The target is an RxLR effector protein from Phytophthora parasitica: MVKKGKATVSTKVRDMVLWKEYQKTIGKKFTDLQITEAWLRDGRTLDDVFDRWIRLDKSPKQAAKNLVAYGTTPGQLYNVLRNRNMNLREMRPIWQSVGMSDSQLRTIRLKLQG

The starting antibody Fv, numbered sequentially along its heavy and light chains, is: VH: EVQLQESGPGLVQPSQSLSITCTVSGFSLTKAFMHWVRQSPGKGLEWLGVIGALGLESYNAAFISRLSISKDNSKSQVFFKMNSLQTNDTAIYFCVREQILGSYHYYWGQGTLVTVSA VL: DVLMTQTPLSLPVSLGDQASISCRSSQTLSSSNRVSNLEWYLQKPGQSPKLLIYKVSNRFSGVPDRFSGSGSGTDFTLKISRVEAADLGVYYCFQFLGLRGTFGGGTKLEIK

Computed backbone of the complex, before any changes:
Amino acid sequence: MVKKGKATVSTKVRDMVLWKEYQKTIGKKFTDLQITEAWLRDGRTLDDVFDRWIRLDKSPKQAAKNLVAYGTTPGQLYNVLRNRNMNLREMRPIWQSVGMSDSQLRTIRLKLQG
Amino acid sequence: EVQLQESGPGLVQPSQSLSITCTVSGFSLTKAFMHWVRQSPGKGLEWLGVIGALGLESYNAAFISRLSISKDNSKSQVFFKMNSLQTNDTAIYFCVREQILGSYHYYWGQGTLVTVSA
Amino acid sequence: DVLMTQTPLSLPVSLGDQASISCRSSQTLSSSNRVSNLEWYLQKPGQSPKLLIYKVSNRFSGVPDRFSGSGSGTDFTLKISRVEAADLGVYYCFQFLGLRGTFGGGTKLEIK
């Protein structure tokens, strides 16, 4: 019951409840981008914020879009995706979805791996 | 040049509302967190709330029921409104710019004194 | 909200002394997935507060290296290795966990 699947579901519900309660308190709804900004300003790492969006059932493309919209650089995004053990085939669709080029990806990969 | 100027009423009667406008120049409100802080002899510095670059608001729990912060990016203005003032709300009120992307840059306004007196 | 307990409230010194100011939070401000947003400010009489240290230990631009910040978890310290007259005033710690800030109560650094 307290296994990985239960902890993941419990964490997801907790994150949703906290934001729903806060939105009720101030009488406003917040966008994904506003929530992303809040987590990053709270000092959360890009990796943590990416994973939080995944736990909330956003696709990797949507999670990446949320990070880039707040100013995540191509090098930073590469590191987030690499830290999740994505190969180039997995990275490319995500990379392209945020408006970054294949030549940028190749250049950054060579520079950071070298 | 970064400038922040608070404009408030100076004197407010008990139970009335306080409105302060922070007018900024030299940066875009879409790239800054704008904080409100007050200072009084009895309580020192108190953080009141913030409005983020994308407009997300966060408030000190003691003030959330009577404080609202908003902004108009095109006018470079941040608005502070607090209801139901009492004499212990007498303080100097500051707006504070924070930039968290790139180099750190913190800039405090000069502050505006608000006196709550019958 | 996170409570910040700052000690001492008053710190009398002689010029040239080392000074140490403590700030304790009611909750941990750091973890493996979160950078601590702990800052130190100096306010001189008649002036707005000025940032000295951000993220626990980073000196703000133009702040002399005799100022140093340290700490983790719930316990944080500002040290001044050799107090000068320009350092006198009121020091505040500030935390910003969960986008809700709290100042410490202040420490007045003053001449004995």
């Amino acid at each position: 019951m307290v296994k990985k699947g239960k902890a993941t579901v419990s964490t997801k519900v907790r994150d949703m409840v906290l934001w729903k309660e806060y939105q009720k308190t101030i009488g406003k709804k917040f966008t994904d981008l506003q929530i992303t900004e809040a987590w990053l300003r709270d000092g959360r790492t890009l990796d943590d914020v990416f994973d939080r969006w995944i736990r909330l059932d956003k696709s990797p493309k949507q999670a990446a879009k949320n990070l880039v919209a707040y100013g995540t650089t191509p090098g930073q995004l590469y590191n987030v995706l690499r830290n999740r053990n994505m190969n180039l085939r997995e990275m490319r669709p995500i990379w392209q979805s945020v408006g970054m080029s294949d030549s940028q990806l190749r250049t950054i990969r060579l520079k950071l791996q070298g | 040049e970064v400038q922040l100027q608070e404009s408030g009423p100076g004197l407010v009667q008990p139970s009335q509302s306080l409105s302060i406008t922070c007018t900024v120049s030299g940066f875009s409100l879409t790239k800054a967190f704008m904080h409100w802080v007050r200072q009084s002899p009895g309580k020192g510095l108190e953080w009141l709330g913030v409005i983020g670059a994308l407009g997300l608001e966060s408030y000190n729990a003691a003030f959330i029921s009577r404080l609202s912060i908003s902004k108009d990016n095109s006018k470079s203005q941040v608005f502070f409104k607090m209801n139901s003032l009492q004499t212990n709300d007498t303080a100097i009120y500051f707006c504070v710019r924070e930039q968290i992307l790139g180099s750190y840059h913190y800039y405090w306004g000069q502050g505006t004194l608000v006196t709550v007196s019958a | 909200d996170v409570l910040m307990t700052q000690t001492p409230l008053s710190l009398p010194v002689s010029l040239g002394d080392q000074a140490s100011i403590s700030c304790r939070s009611s909750q941990t401000l750091s973890s493996s997935n979160r950078v601590s947003n702990l800052e130190w400010y100096l306010q001189k009489p008649g002036q707005s507060p000025k940032l000295l240290i951000y993220k626990v230990s980073n000196r703000f631009s133009g702040v002399p290296d005799r100022f140093s910040g340290s700490g983790s978890g719930t316990d944080f310290t500002l040290k001044i290795s050799r107090v000068e007259a320009a350092d006198l005033g009121v020091y505040y710690c500030f935390q910003f966990l969960g986008l809700r800030g709290t100042f410490g109560g202040g420490t007045k650094l003053e001449i004995k």

No experiment stands behind these structures and binding outcomes; all are computed predictions.

Trial 1 makes heavy A53F, at a CDR-H2 alanine whose backbone hydrogen-bonds to target Glu37. Assuming the binder acquires this mutation, the complex is predicted to be less stable. The model cannot place the variant reliably; perhaps there is no room for a ring.

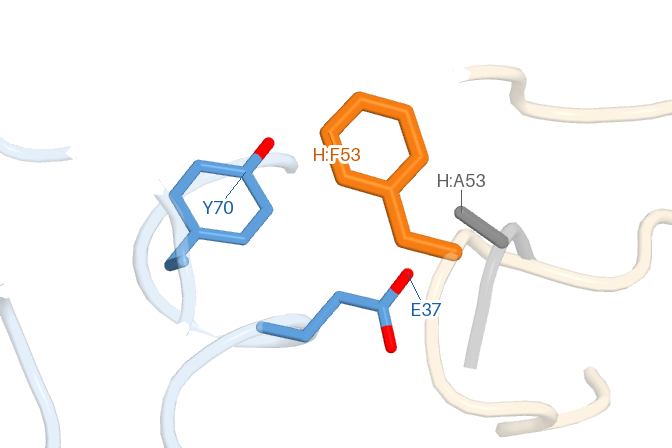
Heavy A53F near target Glu37 and Tyr70, with the old side chain gray, the new one orange and target residues blue. Each close-up shows one of several predicted models, with close polar atoms joined by dashes; some don't hold up in repeat predictions, and the text doesn't count them.

Trial 2 makes heavy G55Q, where glycine only grazes target Gln34. After this mutation, predicted affinity is lower. No dependable binding geometry emerges. Glycine permits backbone angles that other residues resist, and CDR-H2 may need that freedom.

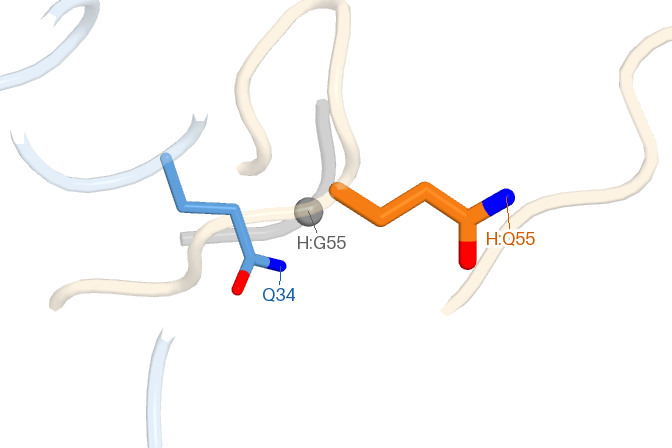
Heavy G55Q beside target Gln34.

Trial 3, heavy F33M, replaces a CDR-H1 ring lying against target Glu37 and Arg41. Predicted affinity is greatly reduced, and the variant's placement is uncertain. Flexible methionine probably cannot replace the flat face that phenylalanine offers these side chains.

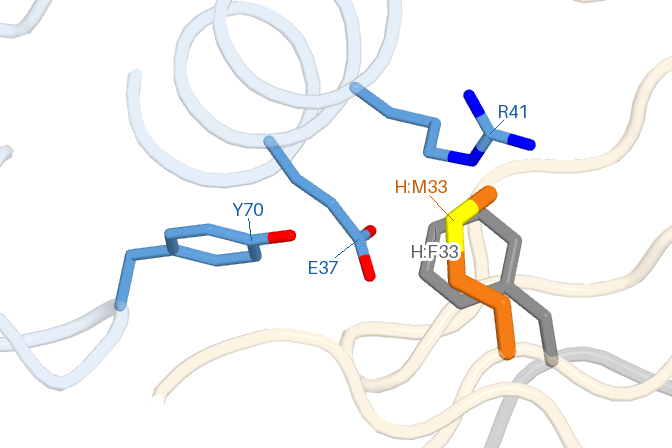
Heavy F33M with target Glu37, Arg41 and Tyr70.

Trial 4 pairs heavy L101I with light N33S. The CDR-H3 leucine brushes target Tyr70, and the CDR-L1 asparagine rests against target Asp48. With both mutations, the complex is expected to be less stable. The model is too uncertain to show new contacts, and neither mutation can be singled out.

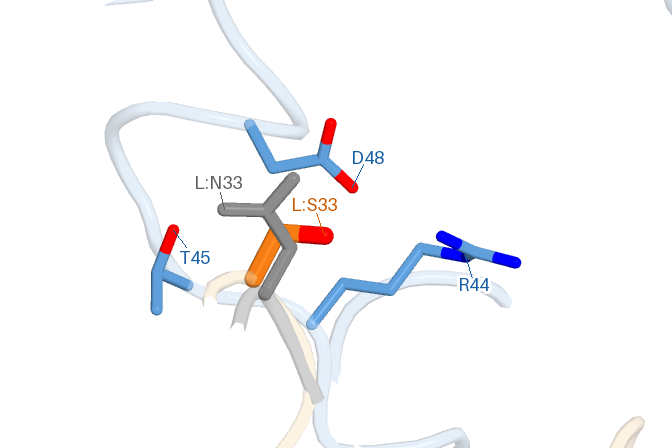
Light N33S near target Arg44, Thr45 and Asp48.

Trial 5 makes heavy S58T, at a serine in marginal contact with target Tyr22. After it, computed affinity is lower. Threonine sits more closely against that tyrosine, while light Leu99 loses its packing with target Asp42. These contacts do not clearly explain the decline.

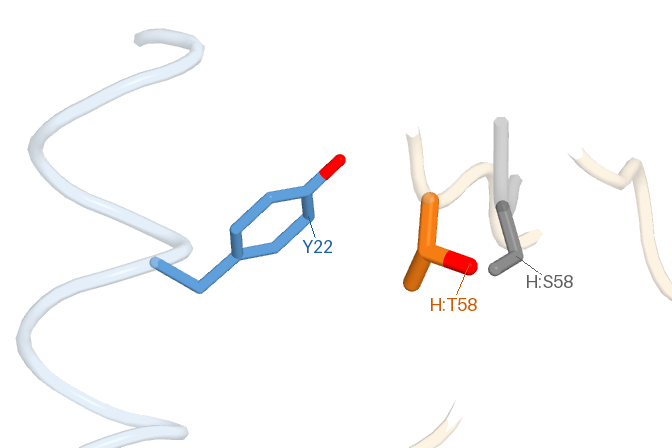
Heavy S58T beside target Tyr22.

Trial 6 combines heavy L56F and heavy G102N. The leucine nestles among target Trp19, Phe30, Gln34 and Ala38; the glycine has no lasting target contact. Predicted affinity is improved, and both mutations enter the baseline. Heavy Phe56 keeps those neighbors and adds target Tyr22 and Glu37, with backbone hydrogen bonds from heavy Gly55 and Phe56 to that glutamate. Heavy Asn102 still has no steady partner. Fuller occupation of an aromatic pocket is a plausible reason, though neither mutation is tested alone.

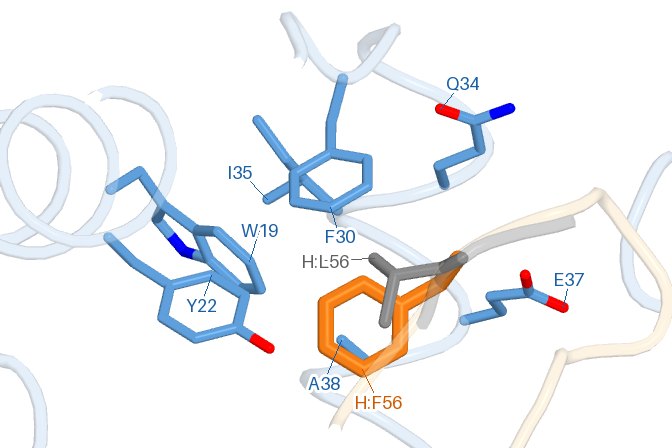
Heavy L56F among target Trp19, Tyr22, Phe30, Gln34, Glu37 and Ala38.

Trial 7 makes light L99R, at a CDR-L3 leucine touching target Ala38, Arg41 and Asp42. Assuming this mutation, the modelled complex is far less stable. No trustworthy arrangement is found. A long, positively charged side chain may be hard to accommodate beside target Arg41.

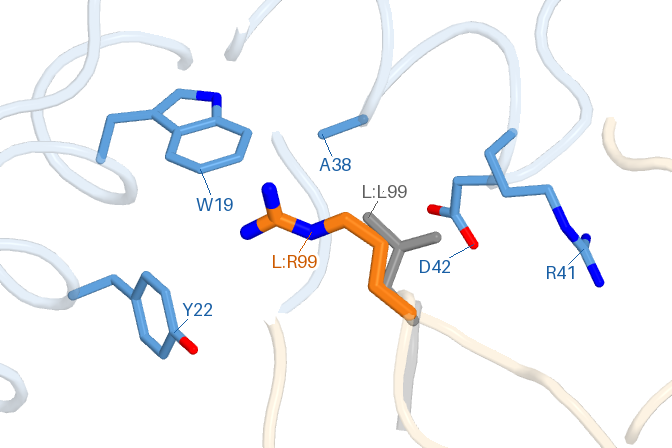
Light L99R, laid onto the earlier design's pose, near target Trp19, Ala38, Arg41 and Asp42.

Trial 8 makes heavy G55A, where the glycine backbone now hydrogen-bonds to target Glu37. Afterward, predicted affinity is lower. Alanine only skims target Gln34 and Glu37, and the backbone bonds from heavy positions 55 and 56 to the glutamate disappear. Together with the glutamine result, this suggests that even a methyl group disturbs the loop.

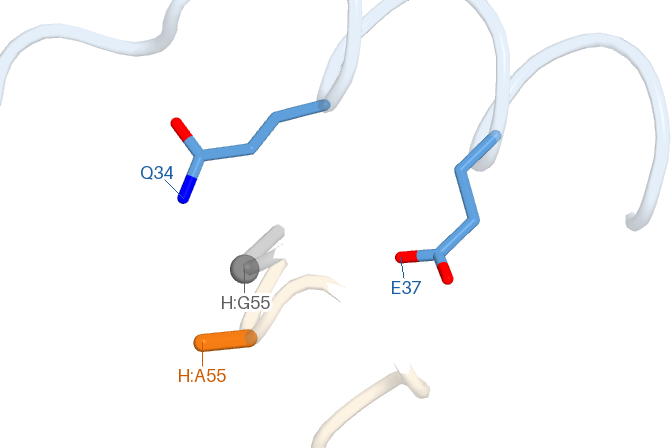
Heavy G55A beside target Gln34 and Glu37.

Trial 9 joins heavy L54S with light F96D. The leucine lies against target Leu33, Glu37 and Tyr70, and the phenylalanine against target Arg41. Computed affinity is reduced. Serine gains a hydrogen bond to target Glu37 and aspartate a salt bridge to target Arg41, but the old packing goes, as do the backbone bonds from heavy Gly55 and Phe56. The new polar contacts apparently do not repay these losses.

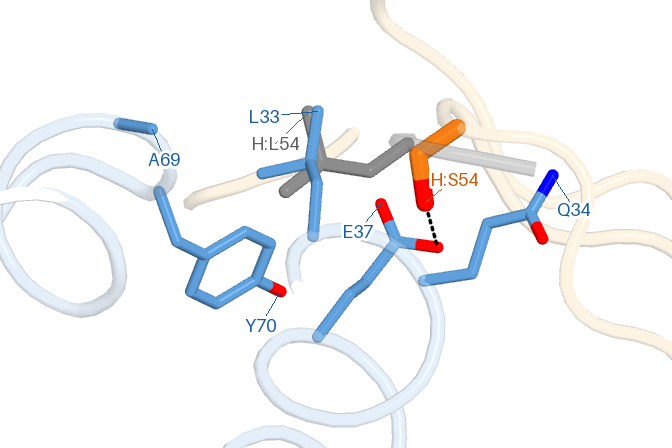
Heavy L54S with target Leu33, Gln34, Glu37, Ala69 and Tyr70.

Trial 10, heavy E57F, replaces a glutamate that forms a salt bridge with target Lys28, touches target Phe30 and hydrogen-bonds through its backbone to target Tyr22. With this mutation, the complex is predicted to be much less stable. The ring settles against target Ile26 and Phe30, but both polar links vanish. Pairing with the lysine probably matters more here than hydrophobic contact.

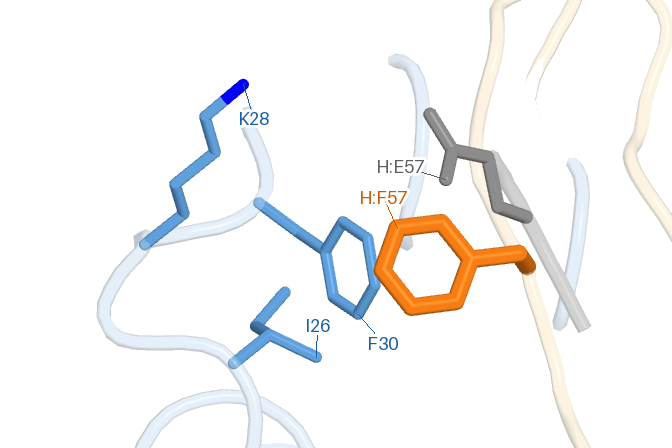
Heavy E57F near target Ile26, Lys28 and Phe30.

Trial 11 makes heavy L54I and heavy E57T, changing the leucine beside target Leu33, Glu37 and Tyr70 and the glutamate paired with target Lys28. After both, expected affinity is far lower, and the binding geometry is unresolved. Threonine cannot form the salt bridge, and isoleucine's branching near the backbone may strain the loop; their shares cannot be separated.

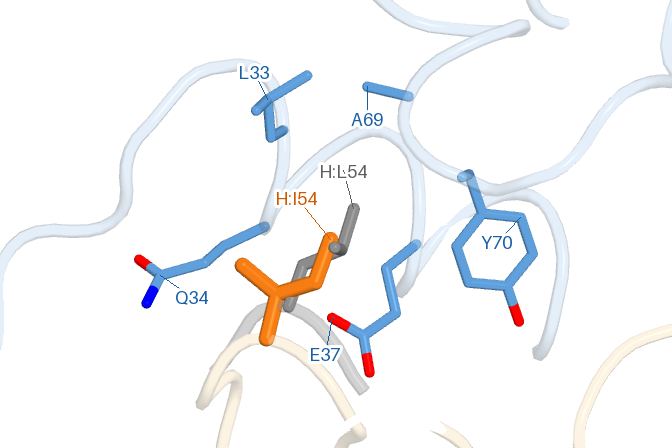
Heavy L54I with target Leu33, Gln34, Glu37, Ala69 and Tyr70.

Trial 12 combines heavy Y59I and heavy Y106D. The first tyrosine leans on target Ile26; the second, in CDR-H3, hydrogen-bonds to target Arg41. Predicted affinity is sharply reduced. The model offers no reliable complex, so losing either ring, or both, could be responsible.

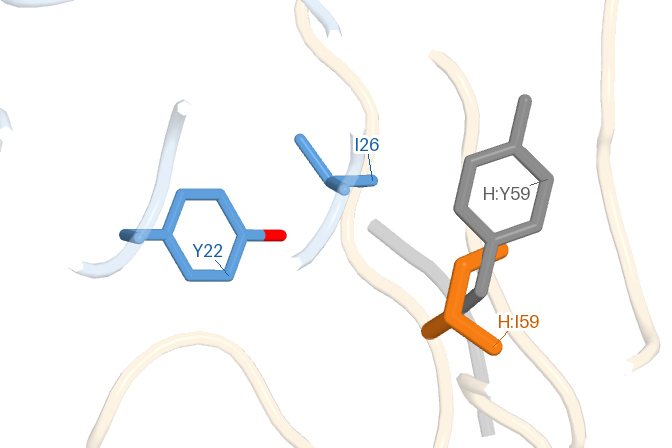
Heavy Y59I near target Tyr22 and Ile26.

Trial 13 makes heavy L54F alone, at the leucine touching target Leu33, Glu37 and Tyr70. Assuming this mutation, the complex is predicted to be more stable, and it joins the baseline. Phenylalanine retains those contacts and the backbone bonds to target Gln34 and Glu37, while adding packing with target Gln34 and Ala69. A broad nonpolar ring seems to cover this patch more fully.

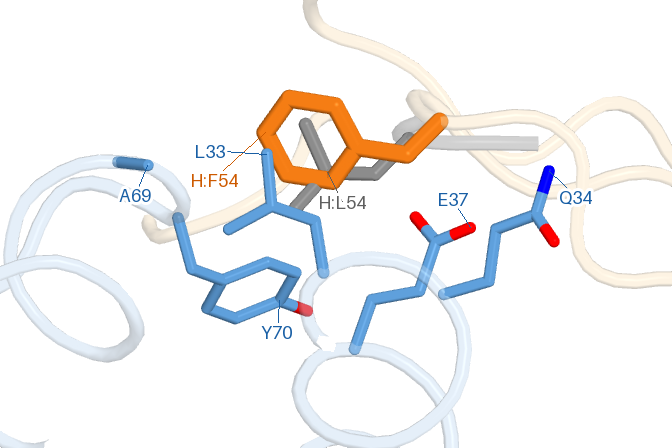
Heavy L54F among target Leu33, Gln34, Glu37, Ala69 and Tyr70.

Trial 14 pairs heavy F54R, replacing that ring, with light L97S, at a leucine just reaching target Asp42. After these mutations, computed affinity is much lower. Arginine hydrogen-bonds to target Tyr70 but gives up packing with target Gln34, Glu37 and Ala69, and heavy Gly55 and Phe56 lose their bonds to the glutamate. Serine remains peripheral. Poorer coverage of the patch is a likely cause, although the light mutation may contribute.

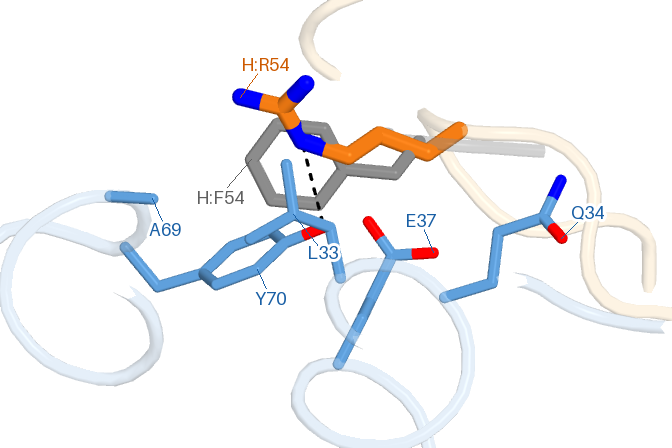
Heavy F54R with target Leu33, Gln34, Glu37, Ala69 and Tyr70.

Trial 15 makes light F96Y and light G98N in CDR-L3. The phenylalanine rests on target Arg41, and the glycine backbone hydrogen-bonds to target Asp42. Predicted affinity is improved, and both mutations pass into the baseline. Tyrosine touches both target residues, while asparagine preserves the backbone bond. Elsewhere, heavy Leu101 reaches target Thr72, heavy Asn102 bonds to the backbone of target Gly71, and light Asn33 to that of target Thr45. The pair may seat the whole binder better, but neither earns the credit alone.

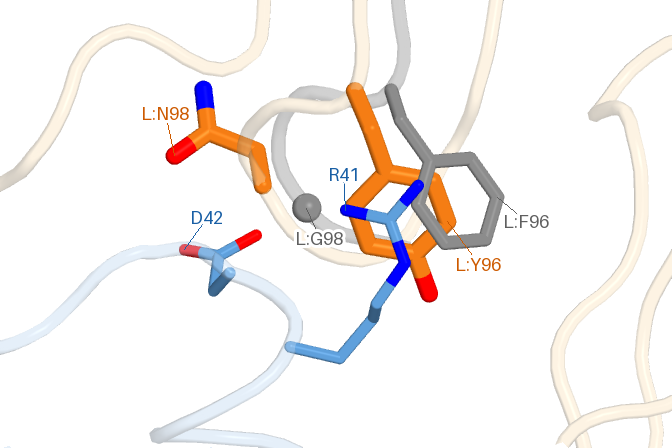
Light F96Y and G98N beside target Arg41 and Asp42.

Trial 16 makes light L99H, where leucine touches target Ala38 and its backbone bonds to target Asp42. With this mutation, the modelled complex is about as stable as before, so the baseline keeps leucine. Histidine adds packing with target Trp19 and Asp42, but the heavy-chain contacts with target Gly71 and Thr72 lapse. Gains and losses may cancel; being shorter and mostly neutral, histidine presumably fits more easily than arginine.

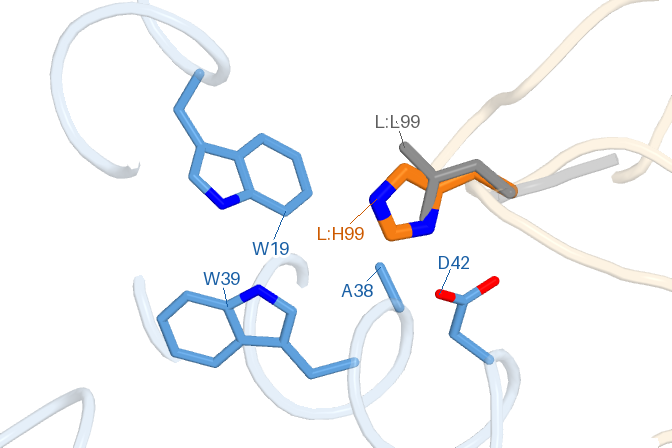
Light L99H near target Trp19, Ala38, Trp39 and Asp42.

Trial 17 combines light R34H and light Y96Q. The CDR-L1 arginine forms a salt bridge with target Asp42, despite the like charge of nearby target Arg44; the tyrosine lies against target Arg41 and Asp42. After both mutations, predicted affinity is far lower. Histidine hydrogen-bonds to target Asp42 without a salt bridge, glutamine scarcely reaches target Arg41, and the contacts with target Gly71 and Thr72 are lost. Losing the charge pair, the ring or both probably accounts for the drop.

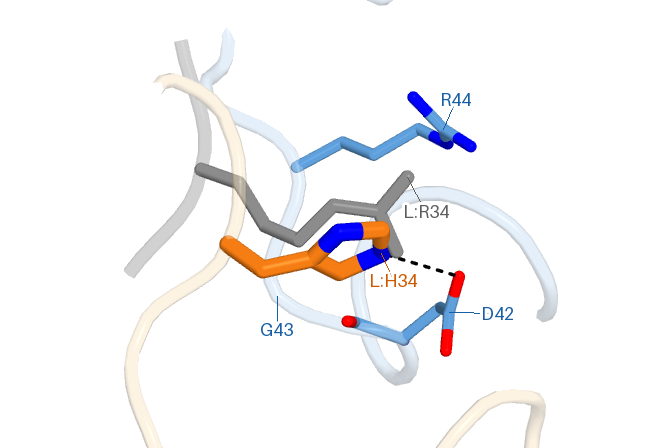
Light R34H with target Asp42, Gly43 and Arg44.

The best design carries heavy L54F, L56F and G102N with light F96Y and G98N. It is predicted to bind far better than the start, with a confidently modelled interface: VH: EVQLQESGPGLVQPSQSLSITCTVSGFSLTKAFMHWVRQSPGKGLEWLGVIGAFGFESYNAAFISRLSISKDNSKSQVFFKMNSLQTNDTAIYFCVREQILNSYHYYWGQGTLVTVSA VL: DVLMTQTPLSLPVSLGDQASISCRSSQTLSSSNRVSNLEWYLQKPGQSPKLLIYKVSNRFSGVPDRFSGSGSGTDFTLKISRVEAADLGVYYCFQYLNLRGTFGGGTKLEIK

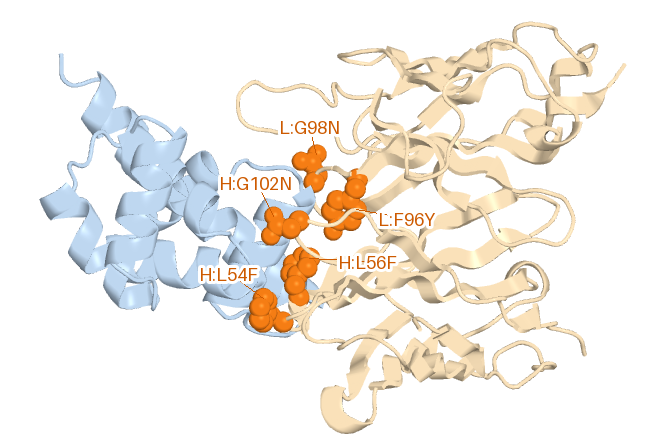
The whole final complex, with the target pale blue, the binder pale orange and side chains that differ from the start as orange spheres.

Against this target, the predictions favor an aromatic CDR-H2: heavy Phe54 over target Leu33, Ala69 and Tyr70, and heavy Phe56 among target Trp19, Tyr22 and Phe30. Small residues at heavy 53 and 55, alanine and glycine respectively, appear to let the loop's backbone bond to target Glu37. Heavy 57 is best left acidic for target Lys28, with serine at heavy 58 and tyrosine at heavy 59 beside it.

Around target Arg41 and Asp42, the predictions favor rings at heavy 33 and light 96, arginine at light 34, and leucine or histidine at light 99, though the evidence for light 34 and 96 comes from paired mutations. They disfavor adding a side chain at heavy 55, placing arginine at light 99, giving up the existing salt bridges, and exchanging broad packing for isolated polar contacts.